Target, a cupin type-2 domain-containing protein from Alphaproteobacteria: MSVTIEKHYFTGNGRVPNSRLPLLIYRQALRGPEKVVEDALRLNRWVPSWYSGEGMWPHHHFHSEAHEIIMVTAGTHKGKFGGHDGREATLHAGDVIVIPAGVGHMGRGISDDLKVTGGFPLSNGIVDFRYGLPDEYDDCARRAAEVPLESFDPFFGLGGPLAQIWADADRGVRRPEPEQYDPALMTYLAA

Starting minibinder, 63 residues: MRDYEIITAEFLYSELDTVARALMDFLKDNGYLVISQPVDPDPDDDDDDVRDDRYRITAFRID

Predicted complex (target, then binder):
């Protein structure tokens, strides 16, 4: 029962900057009680910060200074990513999405029983809600590109998959194929 | 789980990168998580009109 990490790369479109860093979807990464998962995320320097039954804001937006993690703890959530002409994805309970600074996102649908937990890296900047105005595009793109890479993967710890994938992307190396990881190596499951 | 102090202020969207920036940077530099988000966003808004939208700055510390 591996954890699959999907990588989705988006380019800027003159309104939404997106990022050289891929958006990551961890399929079935949540294992065990919510408190245990959240405590482990904090040790990996990702801080749970908000809770919702309504999911992502249903207007397309991005954060120009902040990476974000969203965990679906119950139900199903549909979102659109990467701008107006971007891609839809559906997240089920146990799935997690990491949204790099600058990457557009919006809620597109929820199940009646949806529960999500959202959070940010400890090193995060200001969490701004940007609409994607053309005259702010260059400044937002610059700020998003300047947000530091993360050394800690939220589930696999220091030097884990997120850190490696984002470091590769920062050097112009893309890894578009889904990759599978052993859940026994997740920090909260490791003995 | 959460012991934090909440500080709020409101500015126009057009002020977030100018007048309000110093406050937000000060709070971030002093250990606050800082969020700036629209107050009462219009779900039908096209993005061209948002300059006079009110934004709430919320800052809190997580212990």

The site centers on a target loop running from G125 to L133, with W57, H59, E65, D135 and E136 nearby. The binder's second strand pairs with this loop through backbone hydrogen bonds, and its two helices and connecting loops add side-chain contacts. All structures and binding outcomes here are computed, with no measurements behind them. Each mutation is made in the working design, the best binder so far.

Is the I35T variant predicted to lose affinity for the target? Prediction: yes, affinity is lost. On the binder's second strand, threonine still touches target V127, as isoleucine does, but binder V34 and I62 lose their packing against target I126 and V47. A smaller, more polar side chain probably supports this hydrophobic patch less well, so I35 stays.

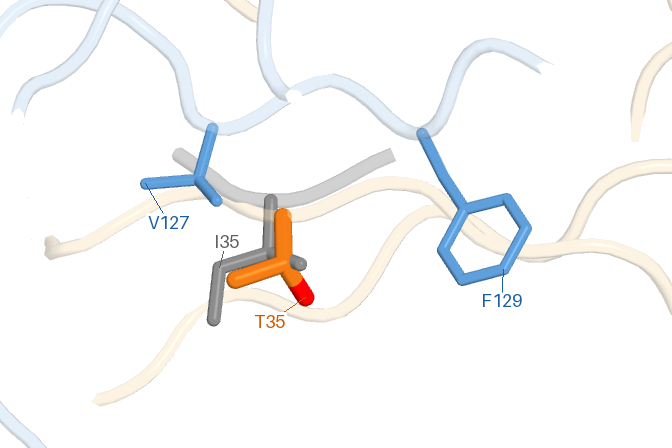
I35T beside target V127 and F129, with the old side chain gray, the new one orange and target residues blue. Each close-up shows one of several predicted models, with close polar atoms joined by dashes; the text counts only contacts that most of the models share.

Does D47E bring about stronger modelled binding than the working design's? Prediction: no, the two are about level. In the second helix, aspartate has no lasting target contact. The longer glutamate reaches target L133 but also approaches negatively charged target D135, so packing and repulsion may cancel. The mutation is dropped.

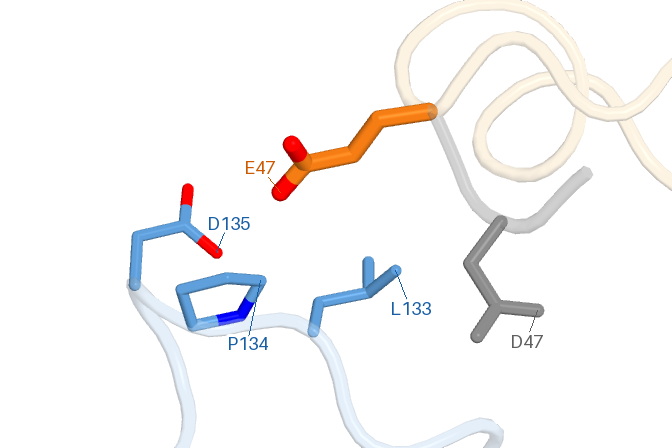
D47E near target L133, P134 and D135, with the old binder overlaid on the new pose.

Will M1D let the binder engage the target more strongly in the model? Prediction: no, about as strongly. Neither residue keeps hold of the target from the binder's N-terminus, and the loss of binder I62's contact with target V47 has little apparent effect. M1 remains.

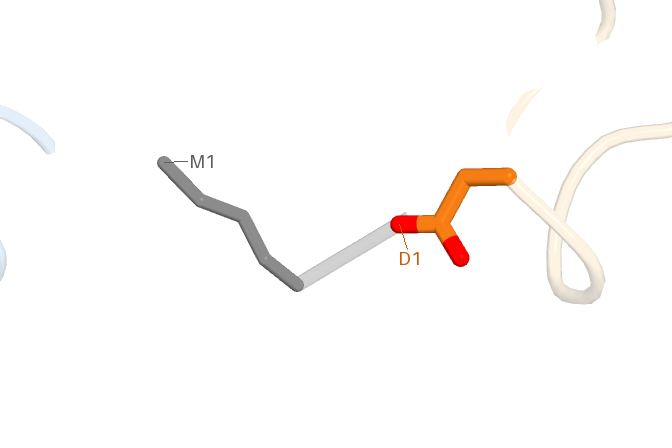
M1D, with the old binder overlaid on the new pose and no target residue near enough to draw.

Does the D45P variant lose computed affinity? Prediction: no, it gains affinity. Aspartate in this binder loop only grazes target H59, whereas proline rests against it. Proline also restricts the backbone and removes a charge from a very acidic stretch, either of which could help. D45P enters the working design.

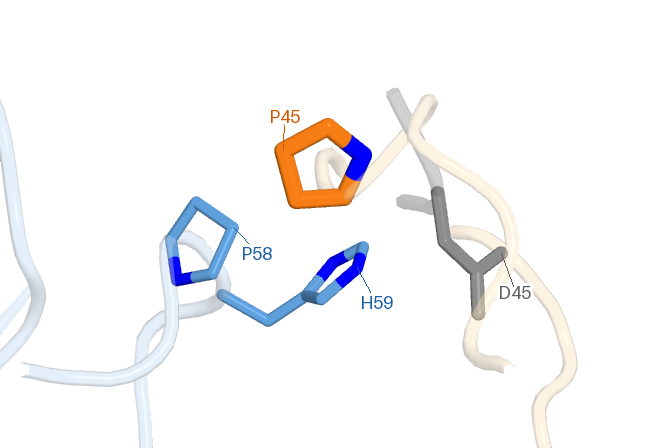
D45P beside target P58 and H59, with the old binder overlaid on the new pose.

Is R51D expected to bring about stronger binding? Prediction: no, binding weakens. From the second helix, arginine lies against target L133 and forms a salt bridge with target D135. Aspartate, short and negative, does neither, and binder Y13 also stops packing against target E136. R51 is kept.

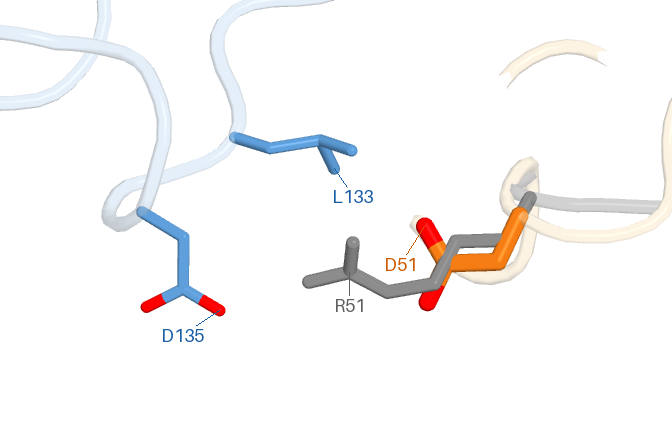
R51D with target L133 and D135.

Will Y13F+L33W let the modelled binder engage more strongly? Prediction: no, less strongly. In a binder loop, Y13 hydrogen-bonds to target E136 and the backbone of target Y131. Phenylalanine loses both bonds, though it still packs on target L133 and E136, and binder D53 and Y55 also let go of target Y131. On the second strand, tryptophan replaces a leucine that hardly meets the target and spreads over target V47, F120, P121, L122 and N124. Those gains seem not to cover the losses, but the two mutations cannot be judged separately. Neither is kept.

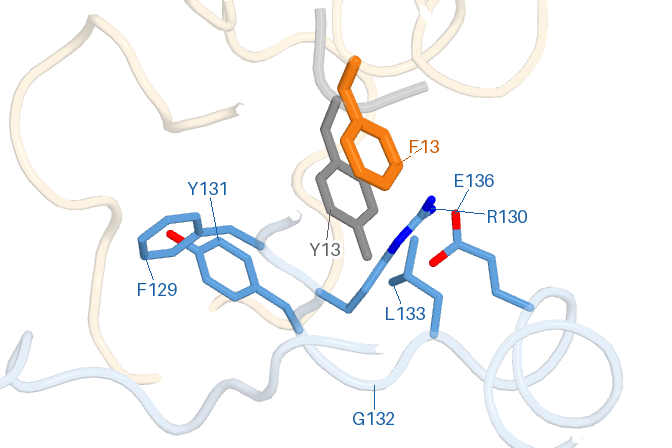
Y13F beside target F129, R130, Y131, G132, L133 and E136.

Is the D46T variant predicted to lose affinity? Prediction: no, affinity rises. Neither side chain at this loop position holds a target contact, and binder P45 even slips off target H59, so the contacts do not explain the gain. Less crowding of negative charge in the loop is one possibility. D46T joins D45P in the working design.

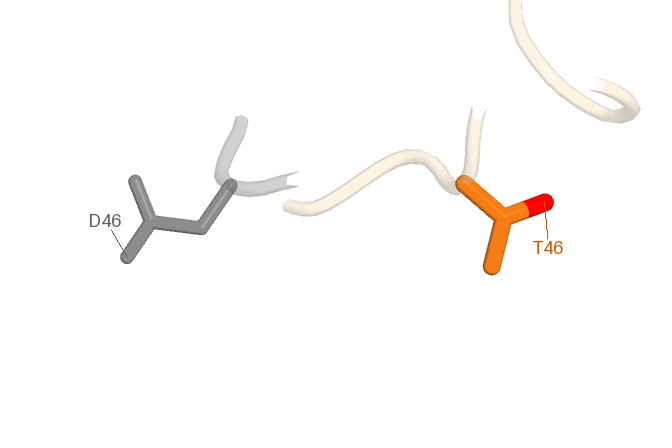
D46T, with the old binder overlaid on the new pose and no target residue within drawing range.

Does R51F bring about stronger computed binding? Prediction: no, binding weakens. Phenylalanine might seem a good partner for target L133, yet it keeps neither that contact nor arginine's salt bridge to target D135. Binder Y13 also loses contacts with target R130 and Y131. Together with R51D, this suggests the position needs both reach and positive charge, and arginine stays.

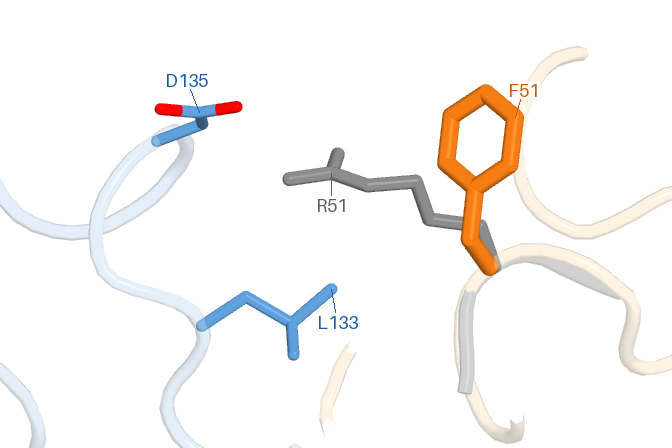
R51F with target L133 and D135.

Will Q37E+V50F let the binder engage more strongly in the model? Prediction: no, far less strongly. Glutamate on the second strand packs against target F129, as glutamine does. Phenylalanine in the second helix retains valine's contacts with target Y131 and L133 and adds target H59. These contacts do not account for the drop; the added charge or the added bulk could be responsible. Both mutations are discarded.

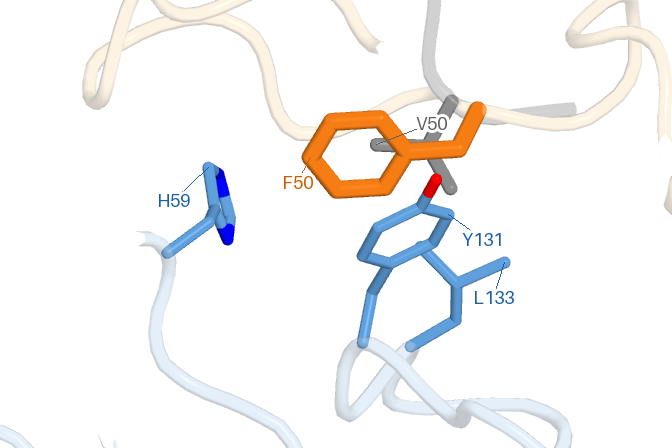
V50F among target H59, Y131 and L133.

Does the V34K variant lose modelled affinity? Prediction: yes, a great deal, and the complex can no longer be placed with confidence. On the second strand, valine packs against target I126 while its backbone pairs with target V127. A long, charged lysine plausibly disrupts this hydrophobic junction, although its actual contacts are uncertain. V34 is retained.

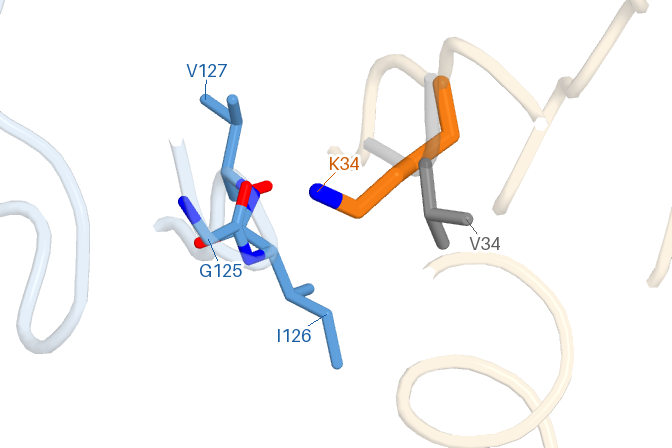
V34K overlaid on the earlier design's pose, beside target G125, I126 and V127.

Is Y55F expected to bring about stronger binding? Prediction: no, it roughly matches the working design. On the third strand, the ring still packs against target F129 and Y131 but loses its hydrogen bond to the F129 backbone. The second strand adjusts: binder V34 gains a backbone bond to target G125, S36 changes how it bonds to target F129, and Q37 leaves that residue. The hydroxyl appears dispensable, but with no gain Y55 stays.

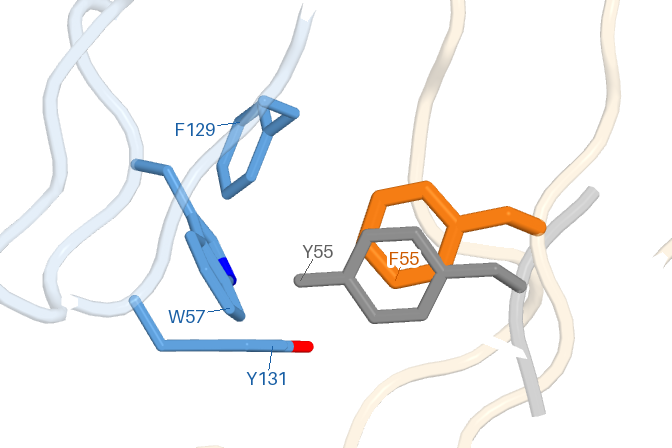
Y55F with target W57, F129 and Y131.

Will R21D+I35Y let the modelled binder engage more strongly? Prediction: no, much less strongly. In the first helix, aspartate gives up arginine's salt bridge to target E65 and makes no lasting contact. Tyrosine on the second strand keeps target V127, adds target F120 and hydrogen-bonds to target S49, while binder V34 gains a backbone bond to target G125. The charge reversal is a likely cause, though tyrosine's bulk may contribute. The pair is set aside.

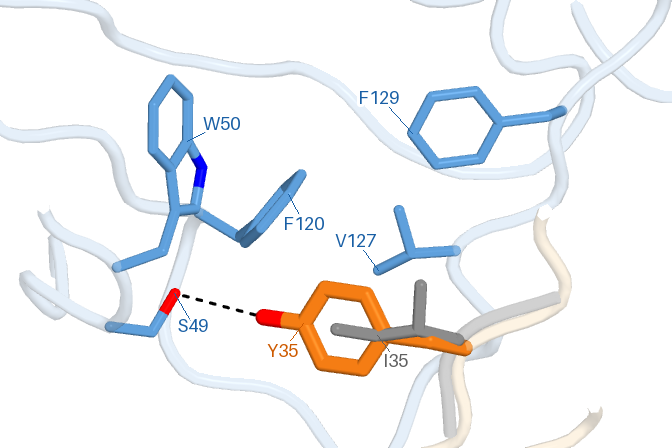
I35Y among target S49, W50, F120, V127 and F129.

Is the R21Y variant predicted to lose affinity? Prediction: yes, affinity is lost. Tyrosine hydrogen-bonds to target E65 and packs against it and target I126. Arginine sits near positively charged target R130 and R143, yet its salt bridge to E65 seems worth more than these neutral contacts. R21 remains.

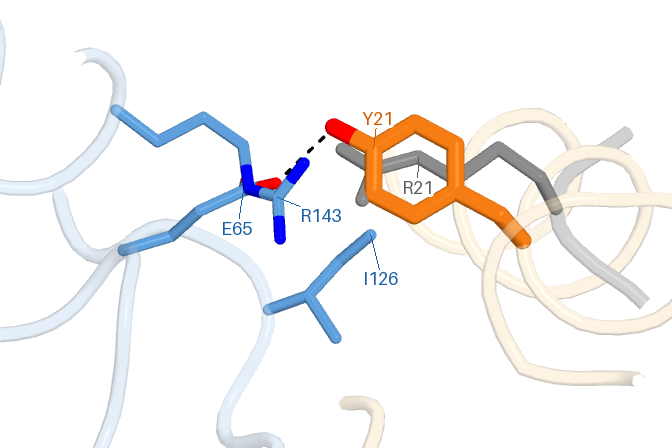
R21Y near target E65, I126 and R143.

Does S36N bring about stronger computed binding? Prediction: no, binding weakens. Serine's backbone pairs with both target V127 and F129. Asparagine keeps the V127 pairing and packs against target D128, but trades the F129 pairing for a side-chain bond to that residue's backbone. Asparagine generally suits strands poorly, which may explain the result. It is not adopted.

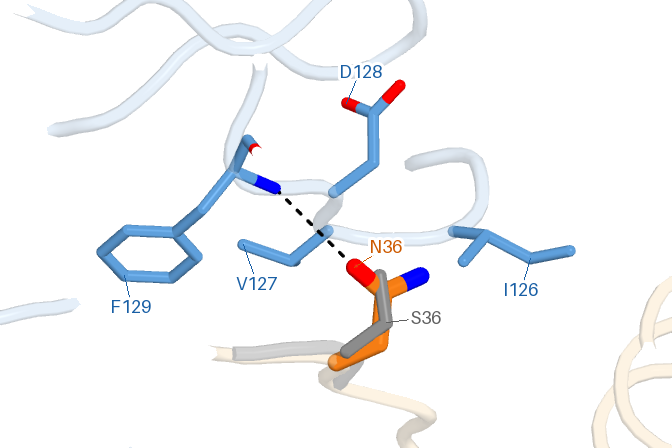
S36N along target I126, V127, D128 and F129.

Will D25E+S36V let the binder engage more strongly in the model? Prediction: yes, more strongly. In the first helix, glutamate packs against target I126, which aspartate only brushes. Valine, like asparagine, touches target D128 and loses the F129 pairing, but its branched side chain favors a strand. Binder L33 and V34 gain contacts with target G125, and I35 with target F120, while Y13 loses those with target R130 and Y131. A better-seated strand may be the reason, though neither mutation is tested alone. Both are carried forward.

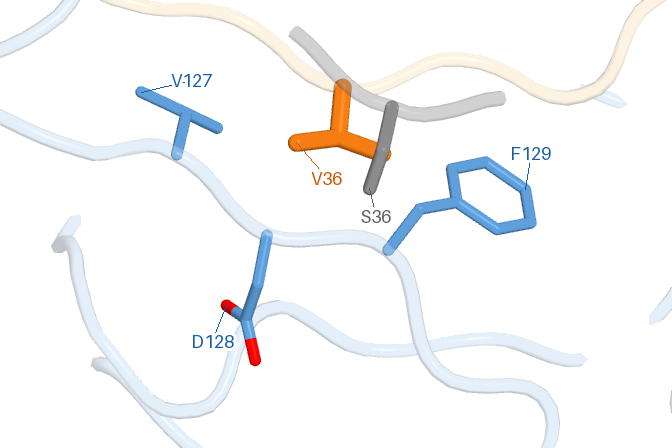
S36V along target V127, D128 and F129.

The best design overall is D25E+S36V+D45P+D46T, predicted to bind far better than the start, with a confidently modelled interface.

Final sequence: MRDYEIITAEFLYSELDTVARALMEFLKDNGYLVIVQPVDPDPDPTDDDVRDDRYRITAFRID

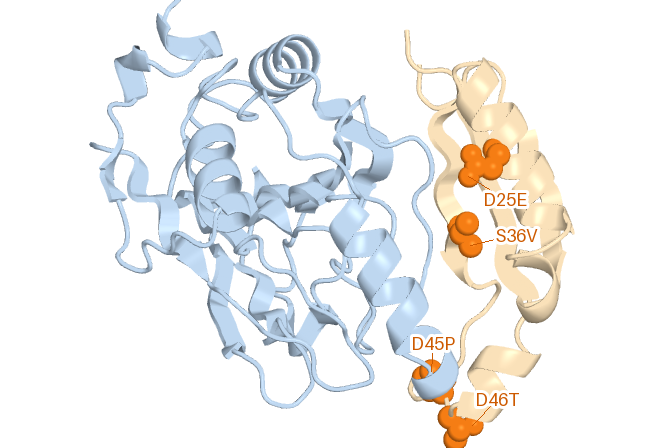
The final complex, with the target pale blue, the binder pale orange and side chains that differ from the start as orange spheres.

For this target, the predictions favor a binder strand paired with the backbone of target G125 and V127. It carries branched hydrophobic side chains: V34 against target I126, I35 against target F120 and V127, and V36, favored together with E25 in the first helix. Arginines at binder positions 21 and 51 flank the strand, meeting target E65 and D135. Binder Y13 and V50 cover target L133, and the acidic binder loop fares better with proline at 45, beside target H59, and threonine at 46.

The predictions argue against lysine at 34, threonine at 35, asparagine at 36, and acidic or aromatic replacements for either arginine. They also disfavor Y13F+L33W, Q37E+V50F and R21D+I35Y as pairs, even though each places an aromatic ring against more of the target.